The target, a lasso peptide biosynthesis protein from Vibrio vulnificus: MSKMWVYYLSNVNITRRSSGIHAAWHFWYAVGSGGESGLRKVGLCGIPPLTQRYVNRGNMKNLEQDAIWIRQRLELLAEEALGYFNSEFPIDACKHASMLLCYHLNRKGYKSPCLVFGVSKKRSGTVGHWWVEVDNLLIDITADQFNFIDDRLLSYKIKTGRQFKSVYCCPIAQAPHYKIFSLVSKERWVWDENDVDEDYLEDLEYVYHRM

The starting binder, a 126-residue nanobody: QVQLVESGGGLVQPGGSLRLSCAASGSTSTYNTRGWYRQAPGKQRELVAHIDSDGDTDYADSVKGRFTISRDNAKNTVYLQMNSLKPEDTAVYYCNEERVVGGRSLDEPPRIESSWGQGTQVTVSS

A model of the two together, with the target as the first chain:
């Protein structure tokens, strides 16, 4: 019987979706194994100018509204199976939703949003999840996928942490994520669109502009 | 790089107690899972206990109620208190740390990596 580990390394082949997706797209979904929090790397970038800093720090409500808006738009677009989103959204969409969030935040002038991967252990396997950190905030628009996934695929901490909200936008210290997904990547994937494959970035832009 | 060093193993009579220690160096992370595994001669290495960064623990059924894992994050050290020892607890005990690595690009999927100590012998015999 395949363990969750093997199941992690299986990629969802986005080219098999029925609409809106170019055949050359390869969906990579890593429900990986091993690592530590990159919280120590948050804020490695320099302090932004005061005006930009005020916008970043003083606009948590604006960020939460943006996250809610993006989530609502993705629900609608998922019915069209656009790009890497399909009718099973939010299931298996956490990495792509986090990438889209980072794309959005960068265009809004937030400095160095980060993709974060955390792991919740099972007796025989692991469950991974992606979210975003920016400044001292966590943003996650797909945590509620775990409300719908079969209990046999979930860790004890995930099952007892339900029901998850569809949108989280809160200080890192207040987020349940680091207790539930207690193995958090040691390194952060600091958003830099130059590090994103050109075809993938075009697909993000396509989805974003349809929102 | 994480280096793990076990200590506290030895020879003990049935019913006795031992406390194993595992000091980690080269890591200051608070987000990892630490644990103890054991391997008896001719058997596969098996999980004994693990403790996550939040302090939640899990135990093999064969040791529940007798063994207690704990951690001191300030010292980067995990402990295994072993009480009511039985001959079947005889094994080499290895400490372990699991962590997430990778995930820095579309081509670098995240994965769990483990570091292992050298092992410490525990022998329970009358």
């Amino acid at each position: 019987m395949s363990k969750m580990w093997v199941y992690y390394l299986s990629n969802v082949n986005i080219t098999r979706r029925s609409s809106g997706i170019h055949a050359a797209w390869h969906f990579w979904y890593a429900v990986g194994s091993g690592g530590e929090s990159g919280l120590r790397k948050v804020g490695l970038c320099g302090i932004p100018p005061l005006t930009q800093r005020y916008v970043n720090r003083g606009n948590m409500k604006n960020l939460e509204q943006d996250a809610i808006w993006i989530r609502q738009r993705l629900e609608l677009l998922a019915e069209e199976a656009l790009g890497y989103f399909n009718s099973e959204f939010p299931i298996d969409a956490c990495k792509h939703a986090s990438m889209l969030l980072c794309y959005h935040l960068n265009r809004k002038g937030y400095k160095s949003p980060c993709l974060v991967f955390g792991v919740s252990k099972k007796r025989s396997g692991t469950v991974g999840h992606w979210w975003v950190e920016v400044d001292n905030l966590l943003i996650d628009i797909t945590a509620d996928q775990f409300n719908f996934i079969d209990d046999r695929l979930l860790s004890y901490k995930i099952k007892t942490g339900r029901q998850f909200k569809s949108v989280y936008c809160c200080p890192i210290a207040q987020a349940p994520h680091y207790k539930i997904f207690s193995l958090v990547s040691k390194e952060r994937w600091v958003w830099d669109e130059n590090d994103v494959d050109e075809d993938y970035l075009e697909d993000l832009e396509y989805v974003y502009h349809r929102m | 790089q994480v280096q793990l060093v076990e200590s506290g193993g030895g020879l003990v009579q049935p019913g006795g107690s031992l406390r194993l220690s595992c000091a980690a160096s080269g890591s200051t992370s608070t987000y990892n899972t630490r644990g103890w595994y054991r391997q008896a001669p001719g058997k596969q290495r098996e999980l004994v206990a693990h403790i996550d960064s939040d302090g939640d623990t899990d135990y093999a059924d064969s040791v529940k109620g007798r063994f207690t894992i704990s951690r001191d994050n300030a010292k980067n050290t995990v402990y295994l208190q072993m009480n009511s020892l039985k001959p079947e607890d005889t094994a080499v005990y290895y400490c372990n740390e699991e962590r997430v690595v990778g995930g820095r690009s579309l081509d670098e999927p995240p994965r769990i990596e483990s570091s292992w100590g050298q092992g410490t012998q525990v022998t329970v015999s009358s």

Residues are numbered sequentially along each chain, not by an antibody scheme. Every structure and binding effect here is computed, and none has been measured.

The site spans the target's strand residues F117, V119 and W130 and its loop from S182 to W189, with the basic K121, R123 and K157 nearby. The binder's CDR3 lies against the strands and loop, CDR2 brings aspartates to K157 and R123, and CDR1 rests on Y178, L183 and V184. Each step makes one or more swaps in the parent sequence, meaning the best design so far, and is compared with it.

## Step 1: S29F

The binder's S29, in CDR1, has no steady contact with the target. What is the predicted effect of S29F on binding?

Negative, and strongly so. The variant has no reliable docked position. Contacts don't explain this, though a bulky ring may disturb CDR1.

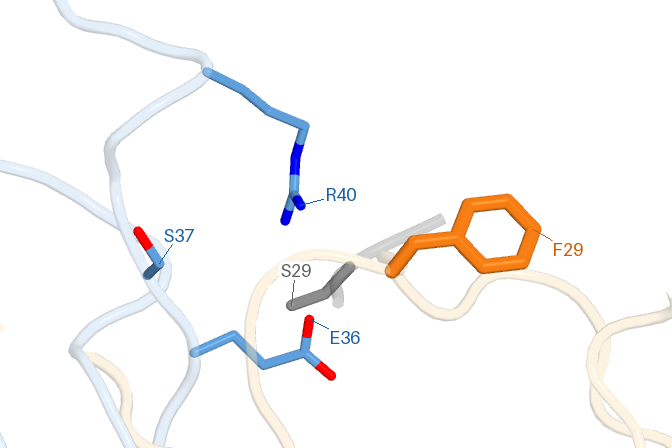
S29F overlaid on the parent's pose near target E36, S37 and R40, with the old side chain gray, the new one orange and target residues blue. Only one of the repeated predictions is pictured each time, with dashes for its possible hydrogen bonds; a bond that most other predictions lack is treated as absent in the text.

## Step 2: R111Y

The binder's R111, in CDR3, also lacks a steady partner. What does R111Y do to predicted affinity?

It lowers it sharply, leaving the docking uncertain. Arginine's charge or flexibility may matter in ways the contacts don't show.

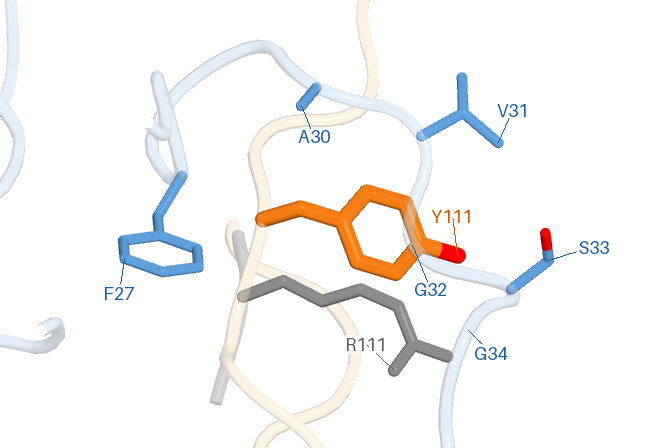
R111Y near target F27, A30 and V31.

## Step 3: I112H

In CDR3, I112 rests against the target's T126. Would you expect I112H to loosen the binder's hold?

Yes, the predicted hold loosens greatly, and no clear pose emerges. A flat, polar ring is probably a poor substitute for isoleucine's branched hydrocarbon here.

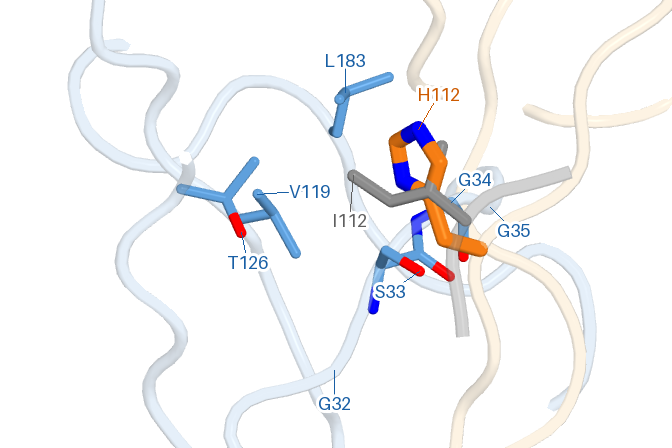
I112H on the parent's pose, near target V119, T126 and L183.

## Step 4: R111F

If R111F put a phenylalanine at the binder's unpartnered position 111, would the complex be more or less stable?

Much less stable, by prediction, with no dependable pose. Both aromatics fare badly, so tyrosine's hydroxyl is unlikely to be the problem.

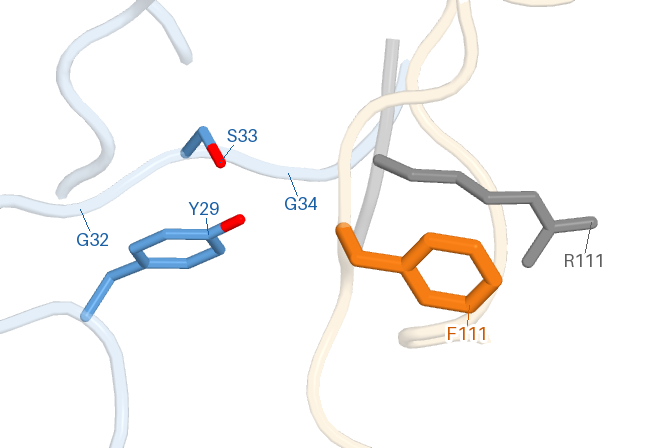
R111F near target Y29, G32 and S33.

## Step 5: S29Y, D54S, P109L

The binder's D54, in CDR2, lies against target K179, while S29 and CDR3's P109 have no steady contacts. Do S29Y, D54S and P109L improve recognition of the target?

No, predicted recognition worsens greatly, and the binder cannot be placed with confidence. Removing an acid beside a lysine or a proline that stiffens a loop could hurt, but no swap is isolated.

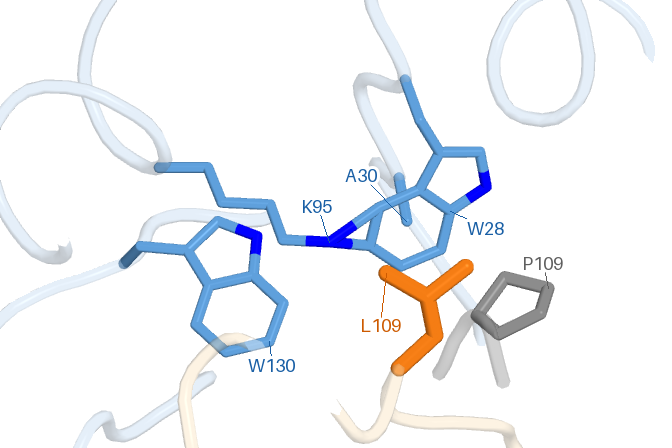
P109L on the parent's pose, near target W28, K95 and W130.

## Step 6: N32D, D52Y, S53R

CDR1's N32 grazes target S182 and L183. In CDR2, D52 forms a salt bridge with target K157 and a hydrogen bond with S182, whose backbone also bonds to the binder's S53. Does binding get worse or better with N32D, D52Y and S53R?

Far worse, the prediction says, with no settled pose. The trio removes an acid and adds a base near target K157, a plausible cost, though blame can't be divided.

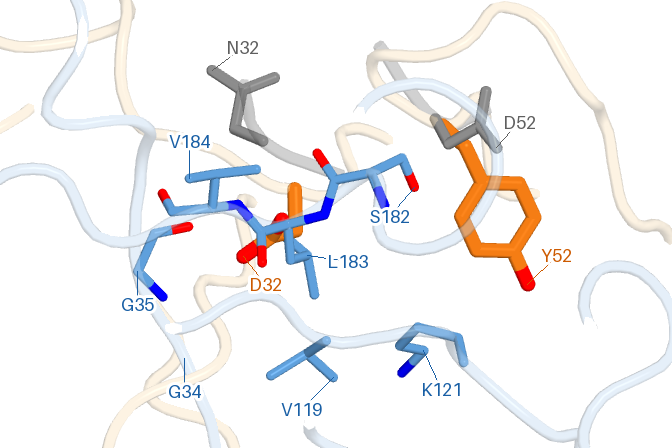
D52Y and N32D on the parent's pose, near target K121, S182 and L183.

## Step 7: L106I

CDR3's L106 nestles against target W189 and Y200. How does L106I affect predicted binding?

Negatively, by a wide margin, and the docking becomes unreliable. Isoleucine is just as greasy but branches closer to the backbone, so shape probably matters here.

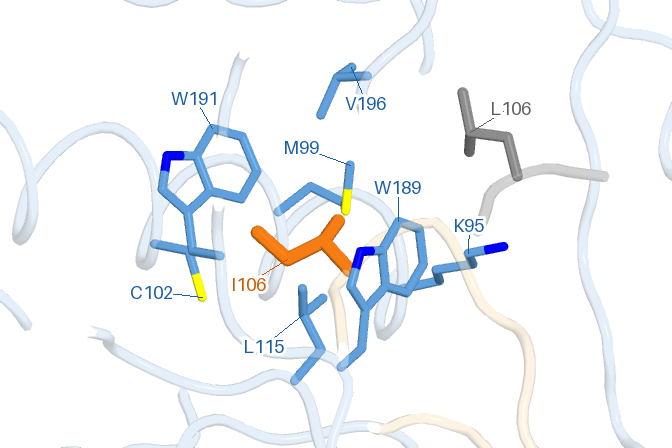
L106I on the parent's pose, near target M99, W189 and V196.

## Step 8: S29F, Y31W, R111Y

CDR1's Y31 sits on target Y178 and V184, while the binder's S29 and R111 lack steady partners. What do S29F, Y31W and R111Y do to affinity?

They lower predicted affinity steeply and leave the pose unresolved. Two of these swaps already hurt alone, so we learn little about tryptophan at 31.

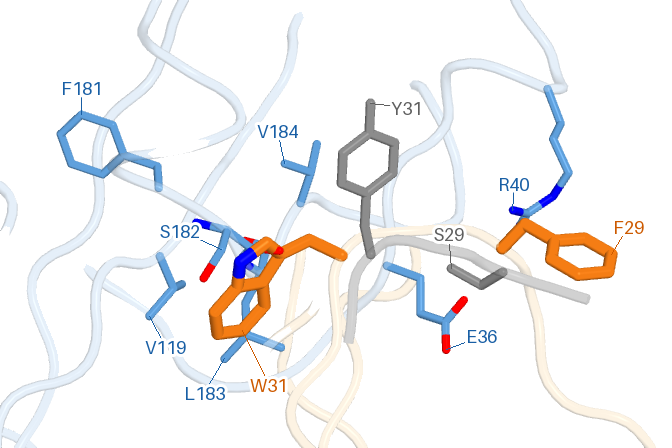
Y31W and S29F on the parent's pose, near target E36, L183 and V184.

## Step 9: N32R

The binder's N32 only brushes target S182 and L183. Would you expect N32R to loosen the hold?

Yes, drastically in the model, which finds no convincing pose. A long, charged side chain may not fit beside the target's hydrophobic L183.

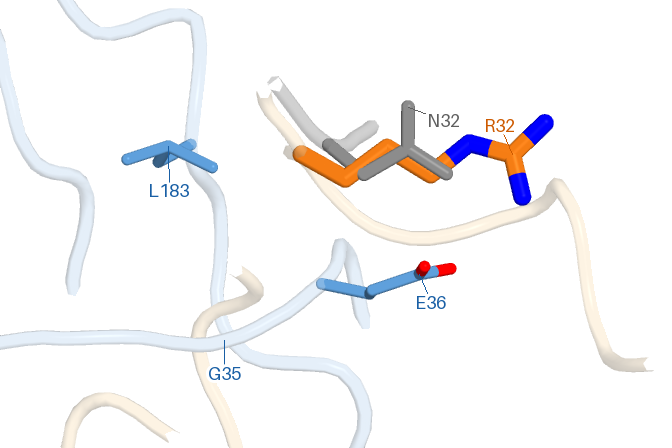
N32R on the parent's pose, near target G35, E36 and L183.

## Step 10: T28S, T33I, S105G

In CDR1, T28 has no steady contact and T33 leans on target L183. CDR3's S105 skims target K95 and W189. Would T28S, T33I and S105G make the complex more or less stable?

Far less stable, as computed, with no trustworthy docking. The swaps look mild, and this variant cannot tell us which one matters.

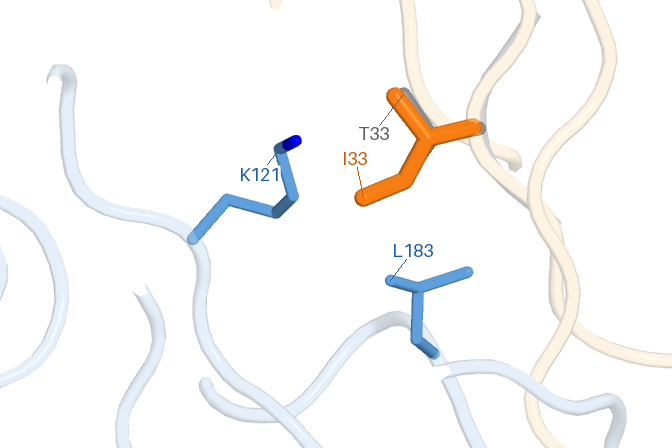
T33I on the parent's pose, near target K121 and L183.

## Step 11: S27G, T30I, R99I

CDR1's S27 and T30 have no steady partners, and CDR3's R99 just reaches target L183. Do S27G, T30I and R99I improve recognition?

Yes, predicted recognition improves, and this variant becomes the parent sequence. The backbone of the binder's G27 hydrogen bonds to target K186. I30 still has no steady contact, and I99 lightly touches target L183 and K186. Elsewhere, the binder's D54 gains a salt bridge with K157, while T33 loses its packing on L183 and D58 its bridge to R123.

Glycine may let CDR1 bend toward the target's loop, and dropping an arginine may ease the approach to its K186. The swaps arrive together, so they share the credit.

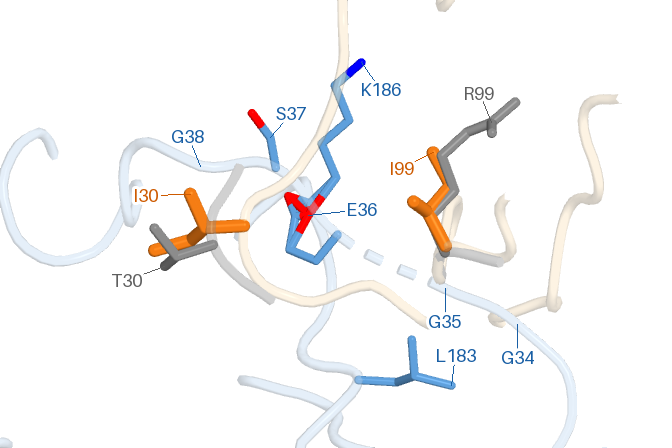
R99I and T30I near target E36, L183 and K186.

## Step 12: R111Y

In the new parent sequence, the binder's R111 grazes target S33, G34 and G35. Is binding worse or better with R111Y now?

Worse, according to the model. The binder shifts, and Y111 brushes target M4, W5 and V6. The binder's D54 loses its bridge to K157, and R104 and L106 lose their packing on E187 and W189. The cost seems to come from unsettling contacts elsewhere.

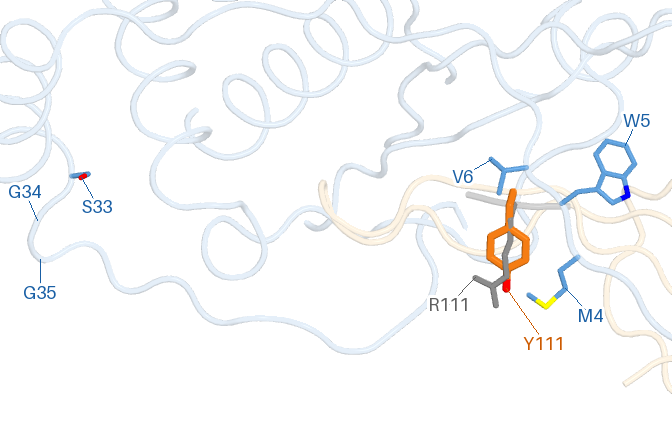
R111Y near target M4, W5, V6 and S33 to G35.

## Step 13: S29F, N32R, R104G

CDR3's R104 lies along target E187, and its backbone hydrogen bonds to W189. The binder's S29 is unpartnered, and N32 skims target S182 and L183. What is the predicted effect of S29F, N32R and R104G?

Strongly negative, with no credible pose. S29F and N32R each hurt the starting design, so the cost of losing R104 remains unknown.

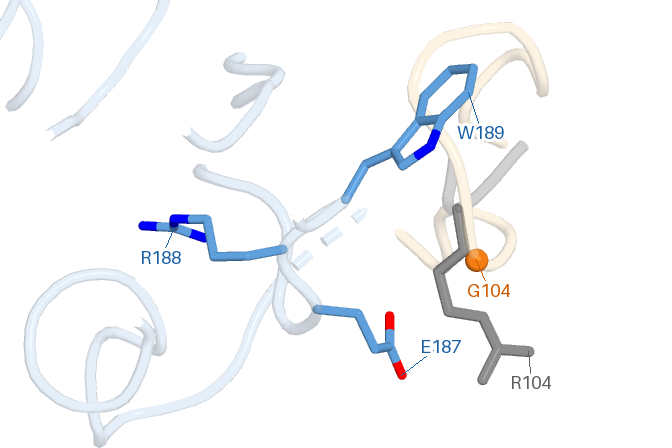
R104G on the parent's pose, near target E187, R188 and W189.

## Step 14: Y31L

The binder's Y31 now covers target Y178, L183 and V184. What does Y31L do to affinity?

It lowers predicted affinity greatly, and the binder finds no firm placement. Leucine keeps the hydrophobic character but probably cannot span this patch as tyrosine does.

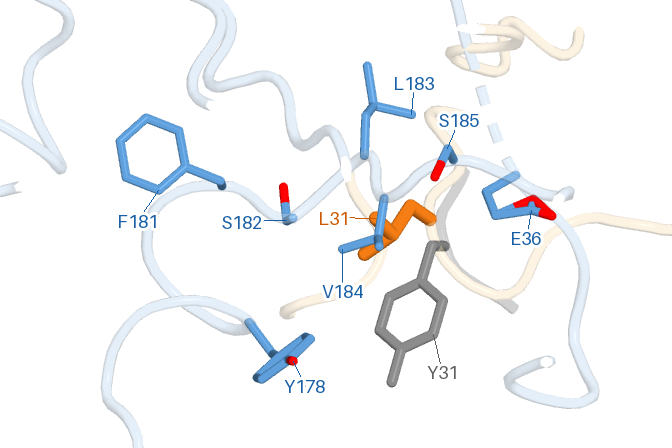
Y31L on the parent's pose, near target Y178, L183 and V184.

## Step 15: S29I, S53R, V100G

CDR3's V100 fits against target F117, V119, L183 and S185 and shares a backbone hydrogen bond with K186. The binder's S53 bonds to the backbone of target S182, and S29 has no steady contact. Would you expect S29I, S53R and V100G to loosen the hold?

Yes, the computed hold is far looser and the pose indeterminate. Deleting valine's side chain could leave a hydrophobic gap, although the other swaps may contribute.

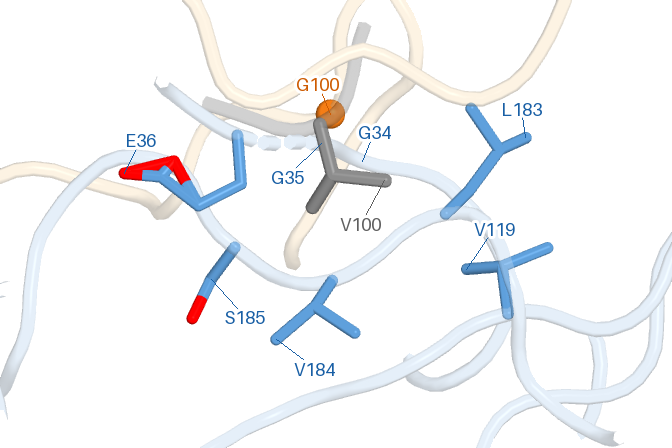
V100G on the parent's pose, near target V119, L183 and S185.

## Step 16: S29G, Y31E, V100G

The binder's Y31 and V100 both press on target L183 and its neighbors, while S29 remains free. With S29G, Y31E and V100G, is the complex more or less stable?

Much less stable, the model suggests, with no clear docking. Two hydrophobic contacts are stripped away at once, a likely cause, though neither swap is tested alone.

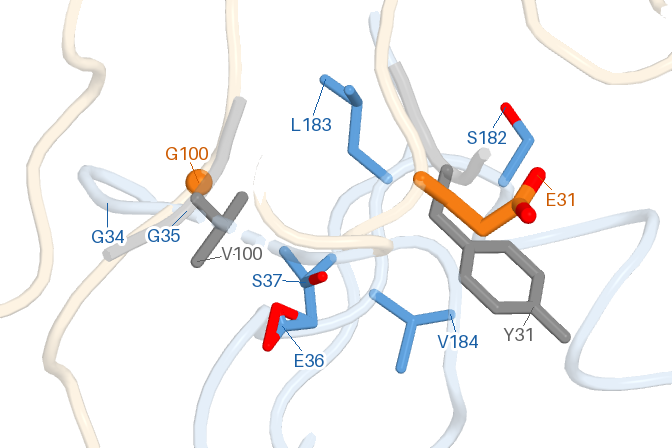
V100G and Y31E on the parent's pose, near target S182, L183 and V184.

## Step 17: G103L

CDR3's G103 makes only glancing contact with target W130 and W189. Does G103L improve recognition?

Yes, recognition is predicted to improve, and the swap joins the parent sequence. The pose shifts, and L103 packs against target V116, W130, E187 and R188 while forming a backbone-to-backbone hydrogen bond with W189. The binder's R104 gives up its own bond to W189. Leucine probably fills space that glycine left empty between the target's strands and loop.

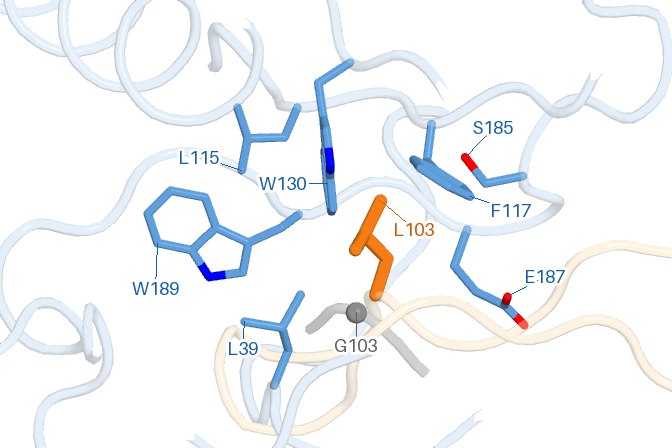
G103L near target F117, W130, E187 and W189.

## Step 18: S105G

The binder's S105 has just a light touch on target W189. Does binding get worse or better with S105G?

Far worse, by prediction. The pose shifts, G105 has no steady contact, and the binder's R104 no longer packs on target E187. Glycine may make this stretch of CDR3 too flexible to hold its neighbors in place.

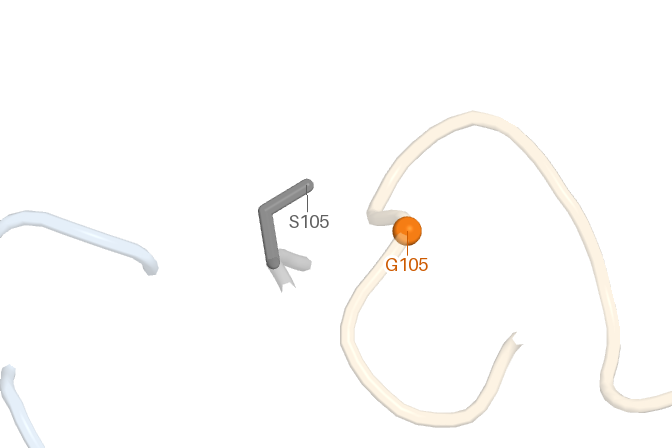
S105G, with the old binder overlaid on the new pose and no target residue close enough to draw.

## What this target wants

The best design comes from step 17 and carries S27G, T30I, R99I and G103L. It is predicted to bind far better than the start, with a confidently modelled interface.

Its sequence: QVQLVESGGGLVQPGGSLRLSCAASGGTSIYNTRGWYRQAPGKQRELVAHIDSDGDTDYADSVKGRFTISRDNAKNTVYLQMNSLKPEDTAVYYCNEEIVVGLRSLDEPPRIESSWGQGTQVTVSS

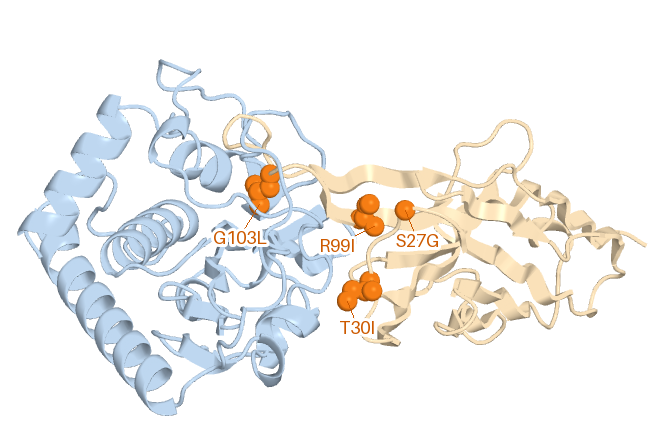
The final complex, with the target pale blue, the binder pale orange and the changed side chains as orange spheres.

The predictions favor a hydrophobic CDR3 laid across the target's strands and loop. The binder's V100 covers V119, L183 and S185, L103 fills the space by W130, and both form backbone bonds with the loop. L106 meets target T15, W189, D195 and V196, and P110 rests on F117 and W130. In CDR1, position 31 favors tyrosine over leucine against target Y178, L183 and V184.

Around this core, the models pair binder acids with target bases: D52 and D56 with K157, D58 once again with R123, E98 with K121 and D107 with R17. Most of these pairs are not tested by a swap.

The predictions also favor keeping G27, I30 and I99 as a set. They disfavor phenylalanine at 29, arginine at 32, glycine at 105, isoleucine at 106, aromatics at 111 and histidine at 112. Several of those positions make little or no contact, so a residue that looks idle is not necessarily free to change.